# Editing a minibinder against 2-iminobutanoate/2-iminopropanoate deaminase

The target is 2-iminobutanoate/2-iminopropanoate deaminase from Burkholderiales.

Target sequence: MAGHPLNPASVCAPLGPYSQGVLTEGAGRWLHIAGQVGVSSEGELAQGFEAQAHAAWRNIQAMLEAAGMNAGDLVKVVTYVTDESQLPLLGPVRMAYLGEARPAATLVVVRALARPQWLIEVEASAYKPA

Starting binder: SEERERQLRQAVLIYEVSYREASSSLLIFISATGNKENFMKKGYLMTIEYYLEQMEEAAKEYRELQ

Here is the predicted structure of the unmutated complex.
């Protein structure tokens, strides 16, 4: 687990599989991952929300692997979706990729992403101590 | 404290709703896919297990405050 989960009693307990904060200390490597949409390495947009969520998370996973990291090194994840009715599908996809990881997290429903066919975008930061 | 007890009660209510939603979604998924083992089924099961654990942990902490 990257950093130290910080969930003090003075803040409401996490309402899902995340931490209220993740505290990092000391020397290490940071990876800041640009927002990932449901587009494959071949440039193909996945069809439908669930498939786009999987593709976005596979892209996050690939970025982590390229840095010699894994989901346990995630510190912060921000998810943007365009349709709140699809939120029940997001949790299971996210959980399957996170496993035991509990990064700090933000989830927002937005009017649109940069292209109208994009249904989800995931950005993240990871940290691995030296 | 009374504030911590209130926080725990509120969290349990939300965990319960999330548990029910994930369980219902799994049943819908199984109905549509025939209960085959796959990545999405795993995700639903992990989500359900997470919320059950959170409810149990909150109940334990609530008892400790009594």
């Amino acid at each position: 687990m990257a950093g130290h989960p910080l969930n003090p009693a003075s803040v409401c307990a996490p309402l899902g599989p995340y931490s209220q904060g993740v505290l990092t200390e000391g020397a290490g490597r940071w990876l800041h991952i640009a927002g990932q949409v449901g587009v494959s390495s071949e440039g193909e947009l996945a069809q439908g929300f669930e498939a786009q969520a999987h593709a976005a998370w596979r892209n996050i996973q690939a970025m982590l692997e390229a840095a010699g990291m894994n989901a346990g090194d995630l510190v912060k994840v921000v998810t943007y979706v365009t349709d709140e009715s699809q939120l029940p599908l997001l949790g299971p996809v996210r959980m399957a990729y996170l496993g035991e990881a509990r990064p700090a997290a933000t989830l927002v429903v937005v009017r649109a992403l940069a292209r109208p066919q994009w249904l989800i975008e995931v950005e993240a930061s990871a940290y691995k101590p030296a | 404290s009374e504030e911590r007890e209130r926080q725990l009660r509120q969290a349990v209510l939300i965990y319960e709703v999330s548990y029910r939603e994930a369980s219902s979604s799994l049943l819908i998924f199984i109905s549509a896919t025939g209960n085959k083992e796959n990545f999405m089924k795993k995700g639903y099961l992990m989500t359900i297990e997470y919320y059950l654990e959170q409810m149990e942990e909150a109940a334990k902490e609530y008892r400790e405050l009594q």

Every structure and outcome here is a computed prediction, and none comes from an experiment.

## 1. Positions 39 and 50

What happens with lysine in place of the binder's Phe39 and threonine in place of Tyr50? Phe39 rests on the target's His54, Ala96 and Tyr97. Tyr50 hydrogen-bonds to the target's Gly16 backbone and lies against Gly16, Pro17, Met95 and Arg102.

The mutant ranks worse than the start and cannot be placed reliably. Losing either ring could be responsible.

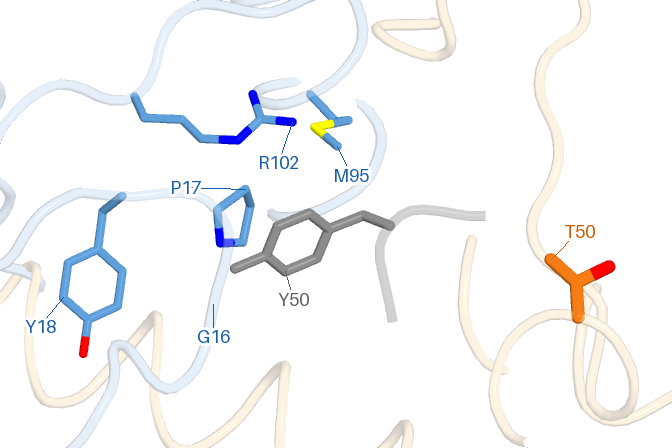
Threonine in place of Tyr50, overlaid on the earlier pose, with the old side chain gray, the new one orange and target Gly16, Pro17, Met95 and Arg102 blue. Each close-up shows one of several predicted models, with close polar atoms joined by dashes; the discussion ignores those that don't recur across predictions.

## 2. Positions 39 and 50 again

How do leucine in place of Phe39 and asparagine in place of Tyr50 fare at those same patches?

They too score below the start, with no dependable pose. Leucine stays hydrophobic and asparagine can hydrogen-bond, but perhaps neither replaces a broad aromatic face.

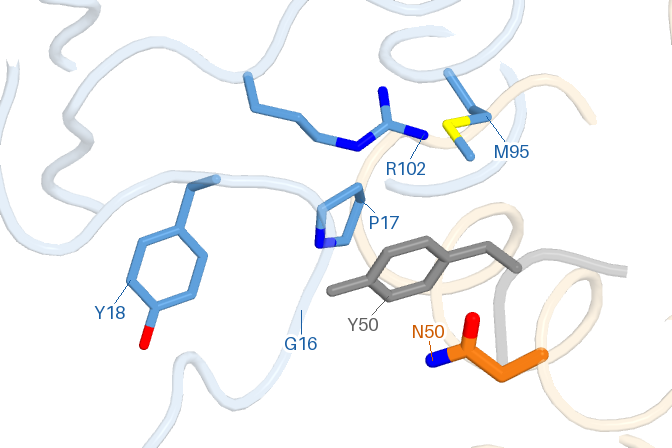
Asparagine in place of Tyr50, overlaid on the earlier pose near target Gly16, Pro17, Met95 and Arg102.

## 3. Position 40

The binder's Met40 lies against the target's Glu50, His54 and Val93. What does arginine do in its place?

It brings a predicted gain, making this mutant the running best. Arg40 still leans on His54 and forms a salt bridge with Glu50, which suggests that this partly polar patch can accommodate a charged side chain.

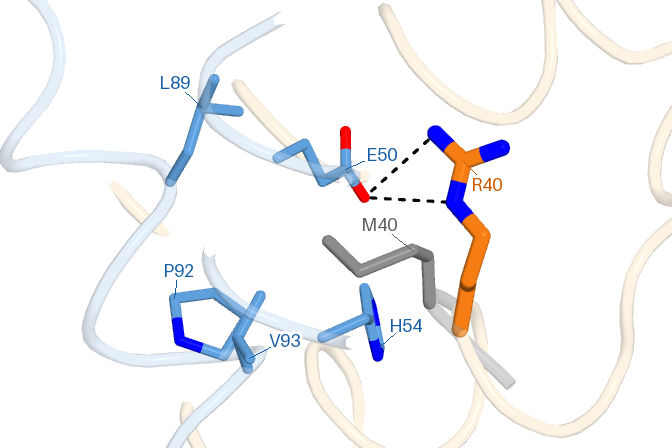
Arginine in place of Met40, beside target Glu50, His54 and Val93.

## 4. Positions 4 and 39

What about glutamine in place of Arg4, which has no lasting target contact, and leucine in place of Phe39, which covers the target's His54, Ala96 and Tyr97?

The mutant is predicted to bind worse than the running best, and its placement is uncertain. The lost ring is the likelier cause, although Arg4 could matter indirectly.

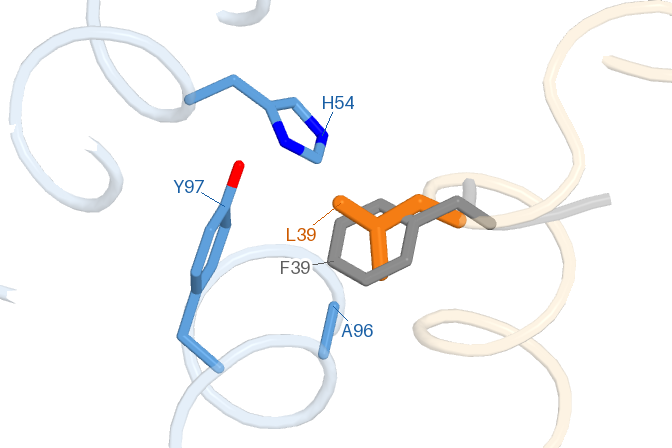
Leucine in place of Phe39, with target His54, Ala96 and Tyr97.

## 5. Positions 14 and 39

How does leucine in place of Phe39 do alongside leucine in place of Ile14, which touches the target's Leu15?

The pair ranks worse, again without a trustworthy pose. Leu39 has now accompanied losses with different partners, casting suspicion on it without isolating it.

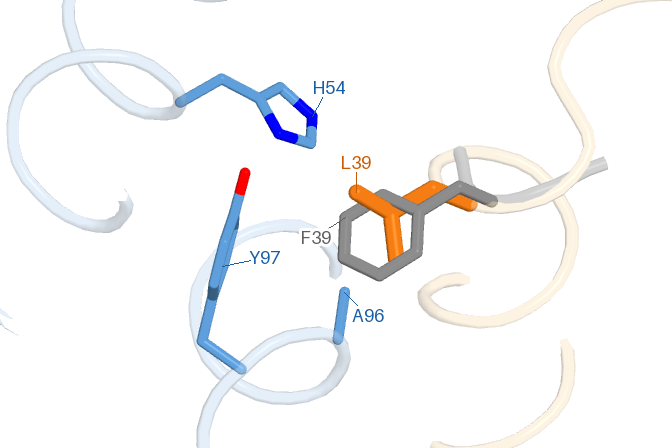
Leucine in place of Phe39, near target His54, Ala96 and Tyr97.

## 6. Positions 8 and 47

The binder's Leu8 makes no stable target contact, and Thr47 only grazes the target's Gly91, Pro92 and Met95. What follows from lysine in place of Leu8 and tyrosine in place of Thr47?

A large predicted gain follows, and both edits enter the running best. Lys8 stays clear of the target, while Tyr47 settles against Pro17, Gly91, Pro92 and Met95. Its ring plausibly fills space that threonine left open, since aromatic faces pack well on proline and methionine.

Contacts also shift along the binder's first helix. Gln10 gains a hydrogen bond to the target's Ala13 backbone, Leu13 meets target Leu15, and Ile28 meets target Pro88. The binder's Ile14 and Tyr15 lose their packing on Leu15, and Tyr15 its hydrogen bond to the target's Pro14 backbone.

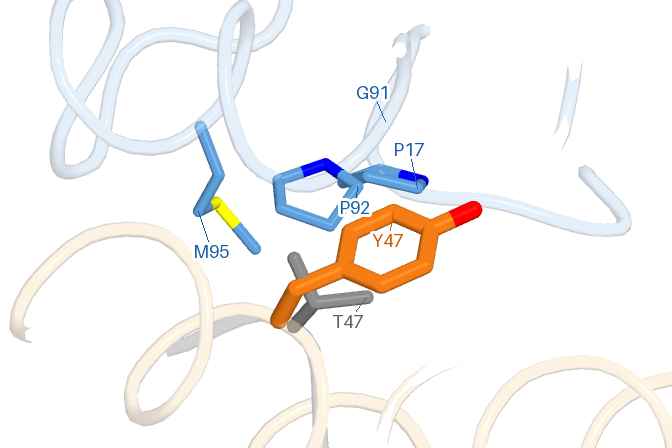
Tyrosine in place of Thr47, among target Pro17, Gly91, Pro92 and Met95.

## 7. Positions 43 and 47

What comes of proline in place of Gly43, which brushes the target's Pro92, Met95 and Ala96, and threonine in place of Tyr47, which fills the neighboring patch?

The mutant scores far below the running best and has no reliable pose. The ring is gone, and proline may also distort the binder's second helix.

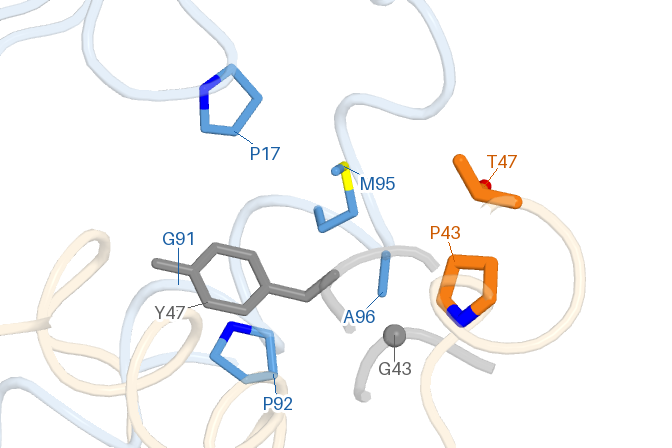
Proline in place of Gly43 and threonine in place of Tyr47, overlaid on the earlier pose by target Pro17, Pro92, Met95 and Ala96.

## 8. Positions 32 and 40

The binder's Ala32 has no persistent target contact, and Arg40 by now only skims the target's His54, its salt bridge gone. How do threonine in place of Ala32 and glutamate in place of Arg40 compare?

They rank better, and both are carried forward. Thr32 remains off the interface, while Glu40 packs on His54. Position 40 apparently needs no positive charge, and fit against the histidine may matter more, though neither edit can be credited alone.

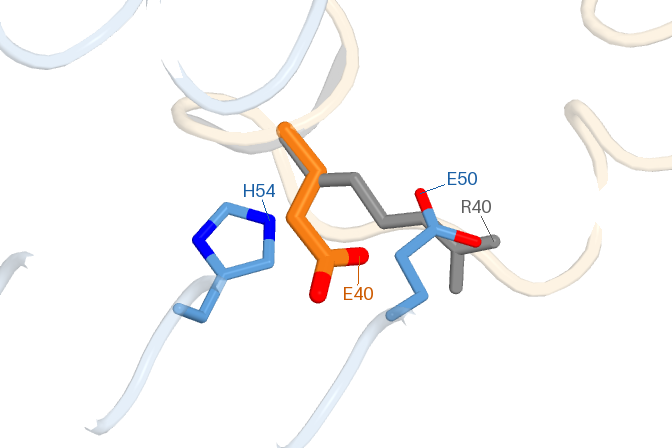
Glutamate in place of Arg40, beside target Glu50 and His54.

## 9. Positions 6 and 39

What happens with leucine in place of Arg6, which lightly touches the target's Ala9, and asparagine in place of Phe39, which sits on His54, Ala96 and Tyr97?

Together they are expected to hurt. Leu6 has no firm contact, and Asn39 hardly reaches the patch, probably being too small and polar. Hydrogen bonds from binder Gln10 to target Ala13 and from binder Tyr44 to target Glu50 also disappear.

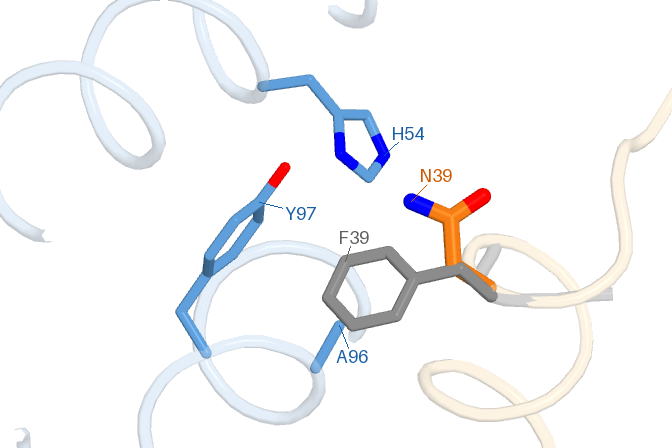
Asparagine in place of Phe39, facing target His54, Ala96 and Tyr97.

## 10. Position 47

What does threonine in place of Tyr47 do by itself, where the ring meets the target's Pro17, Gly91, Pro92 and Met95?

It causes a large predicted loss and leaves the pose uncertain. This isolates position 47, suggesting that tyrosine supplied much of the gain in mutant 6 and that its removal could explain mutant 7 without the proline.

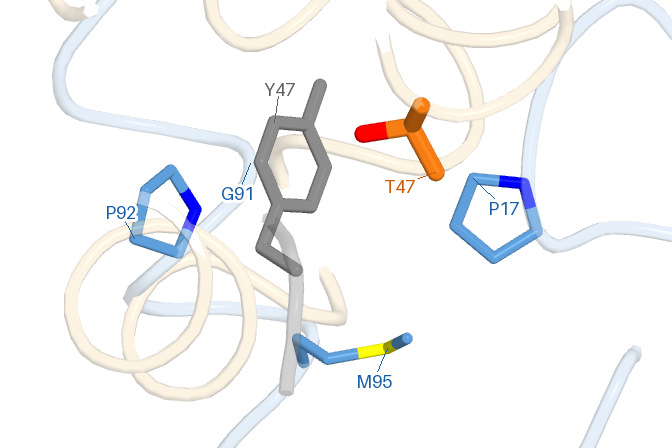
Threonine in place of Tyr47, overlaid on the earlier pose with target Pro17, Gly91, Pro92 and Met95.

## 11. Position 50

The binder's Tyr50 hydrogen-bonds to the target's Gly16 backbone and covers Gly16, Pro17 and Met95. How does glutamine do in its place?

The mutant ranks far worse, with no convincing placement. As with threonine and asparagine, a polar group alone seems insufficient. The ring probably both packs on the target and holds the hydroxyl in position.

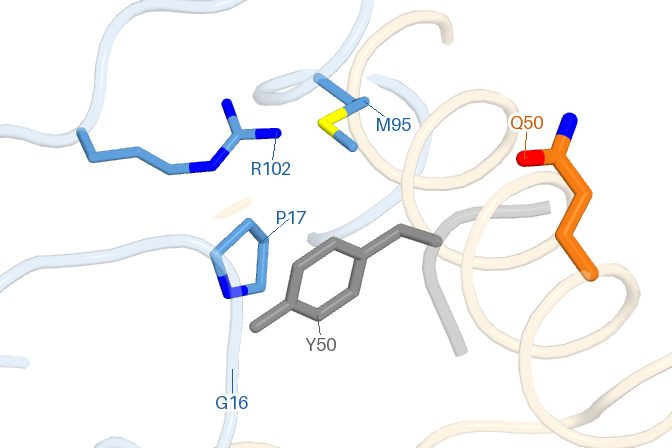
Glutamine in place of Tyr50, overlaid on the earlier pose by target Gly16, Pro17 and Met95.

## 12. Positions 40 and 54

What about arginine in place of Glu40, which rests on the target's His54, and methionine in place of the binder's Gln54, which has no regular target contact?

This mutant scores below the running best. Arg40 also packs on His54, and Met54 grazes the target's Pro14 and Leu15. The result agrees with mutant 8, but these contacts do not explain it.

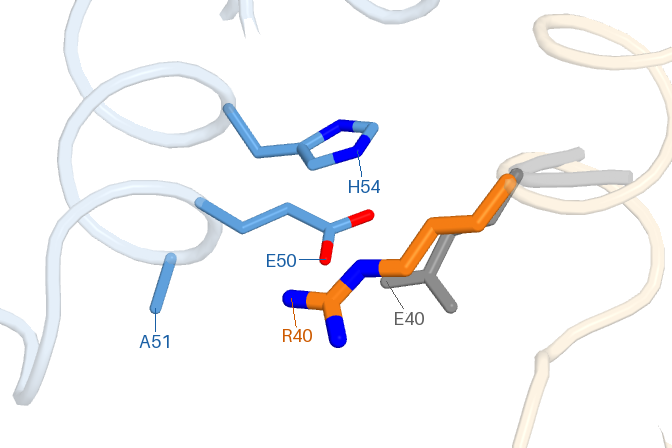
Arginine in place of Glu40, near target Glu50, Ala51 and His54.

## 13. Positions 14 and 39 again

The binder's Ile14 now just brushes the target's Ala13 and Leu15, while Phe39 spans His54, Ala96 and Tyr97. How do lysine in place of Ile14 and methionine in place of Phe39 fare?

The mutant is predicted to bind worse. Lys14 skims Leu15, and Met39 keeps Ala96 and Tyr97 but misses His54. The binder's Val17 gains packing on Leu15, yet its Gln10 and Tyr44 lose their hydrogen bonds, and its Glu40 comes close to the target's like-charged Glu50. Incomplete coverage and repulsion may both contribute.

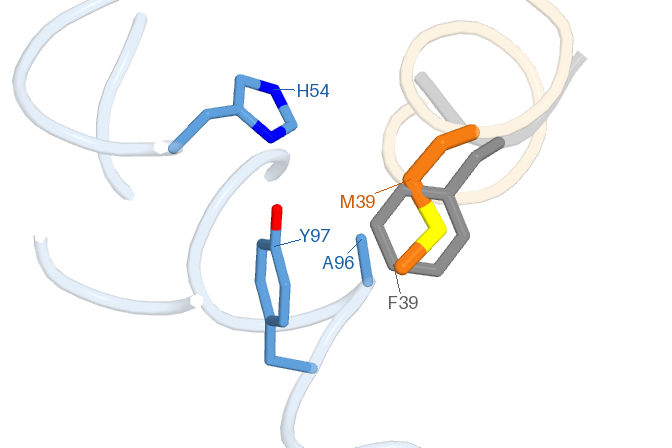
Methionine in place of Phe39, with target His54, Ala96 and Tyr97.

## 14. Positions 13 and 47

What results from phenylalanine in place of Leu13, which lies on the target's Leu15, and threonine in place of Tyr47, which covers Pro17, Gly91, Pro92 and Met95?

The predicted loss is large, and no credible pose emerges. Thr47 alone already causes such a loss, so little can be learned about Phe13 except that it offers no rescue.

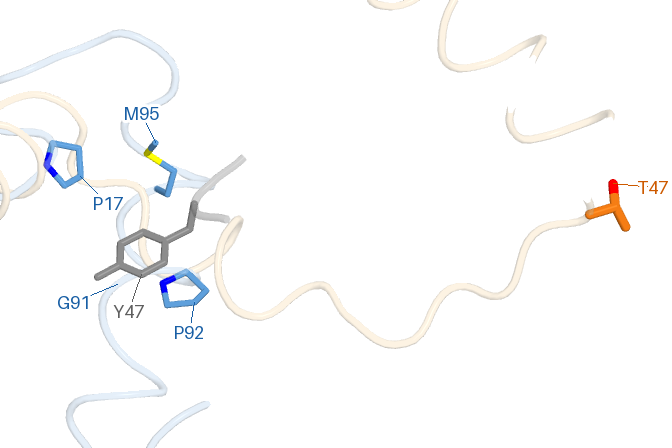
Threonine in place of Tyr47, overlaid on the earlier pose among target Pro17, Gly91, Pro92 and Met95.

## 15. Positions 13 and 28

How about methionine in place of Leu13, which touches the target's Leu15, and phenylalanine in place of Ile28, which sits against Pro88 and Leu89?

The pair ranks far worse. Met13 keeps Leu15, Phe28 keeps only Leu89, and the binder's Tyr44 loses its hydrogen bond to target Glu50. The bulkier ring may nudge the binder out of position, though the contacts only partly account for so large a drop.

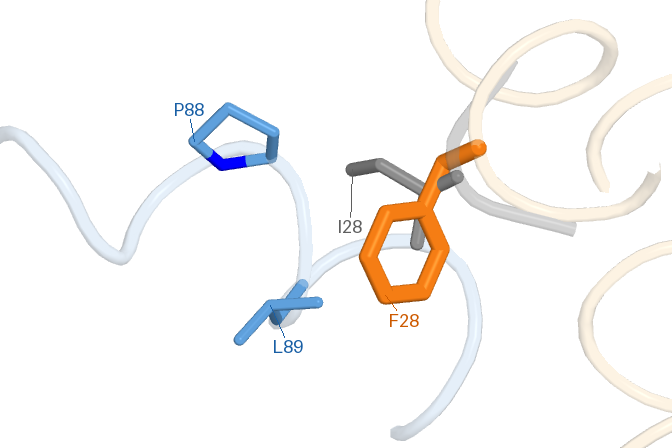
Phenylalanine in place of Ile28, beside target Pro88 and Leu89.

## 16. Positions 13 and 51

The binder's Leu13 touches the target's Leu15, while Tyr51 hydrogen-bonds to that residue's backbone and lies on Gly16 and Pro17. What does phenylalanine in place of each do?

The mutant scores far below the running best, and its pose is unresolved. Phe51 lacks the hydroxyl needed for that bond, but crowding by Phe13 is also possible.

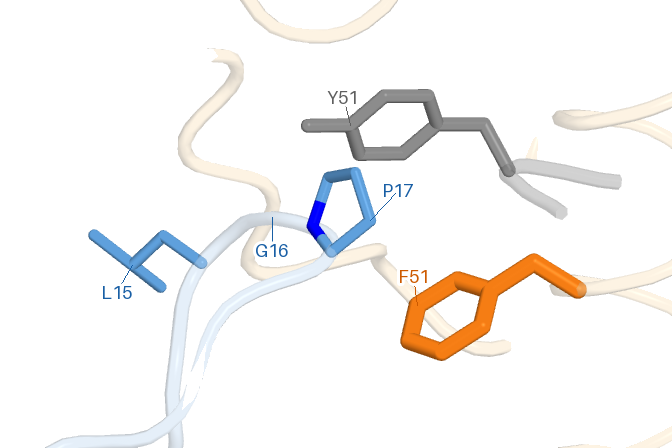
Phenylalanine in place of Tyr51, overlaid on the earlier pose near target Leu15, Gly16 and Pro17.

## 17. Positions 10 and 40

What happens with alanine in place of Gln10, which packs on the target's Ala13 and hydrogen-bonds to its backbone, and proline in place of Glu40, which leans on His54?

Predicted binding is far worse, with no reliable placement. Alanine cannot make the side-chain hydrogen bond, and proline may disrupt the helix beside Phe39. Either could be responsible.

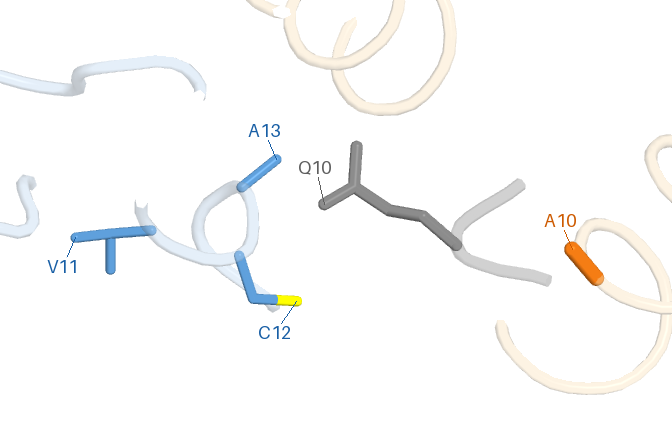
Alanine in place of Gln10, overlaid on the earlier pose by target Val11, Cys12 and Ala13.

## What the target wants

The best design overall is mutant 8, which ranks far better than the start and has a confidently predicted interface. It carries lysine in place of Leu8, threonine in place of Ala32, glutamate in place of Met40 and tyrosine in place of Thr47.

Final binder: SEERERQKRQAVLIYEVSYREASSSLLIFISTTGNKENFEKKGYLMYIEYYLEQMEEAAKEYRELQ

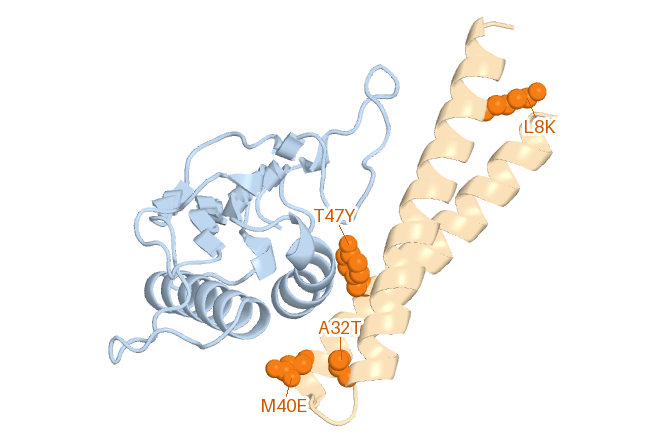
The final complex, with the target pale blue, the binder pale orange and side chains that differ from the start as orange spheres.

The predictions favor aromatic side chains on the binder's second helix. The evidence is clearest for Tyr47, on the target's Pro17, Gly91, Pro92 and Met95, and Tyr50, on Gly16, Pro17 and Met95. Phe39 over target His54, Ala96 and Tyr97, and Tyr51 at the target's Leu15 backbone, also look worth keeping, though they were only changed in paired edits.

Around this core, the models favor aliphatic Leu13 and Ile28 on the binder, meeting target Leu15 and the Pro88–Leu89 pair respectively. The binder's Gln10 hydrogen-bonds to the target's Ala13 backbone, its Met46 covers Met95 and Gly99, and its Lys36 and Tyr44 provide polar partners for target Glu50. Position 40 accepts either charge against target His54, with glutamate in the best design.

The predictions argue against small or polar replacements for the rings at 39, 47 and 50. More tentatively, they discourage proline in the second helix, extra bulk at 13 or 28, and removing the hydrogen-bonding groups at 10 and 51.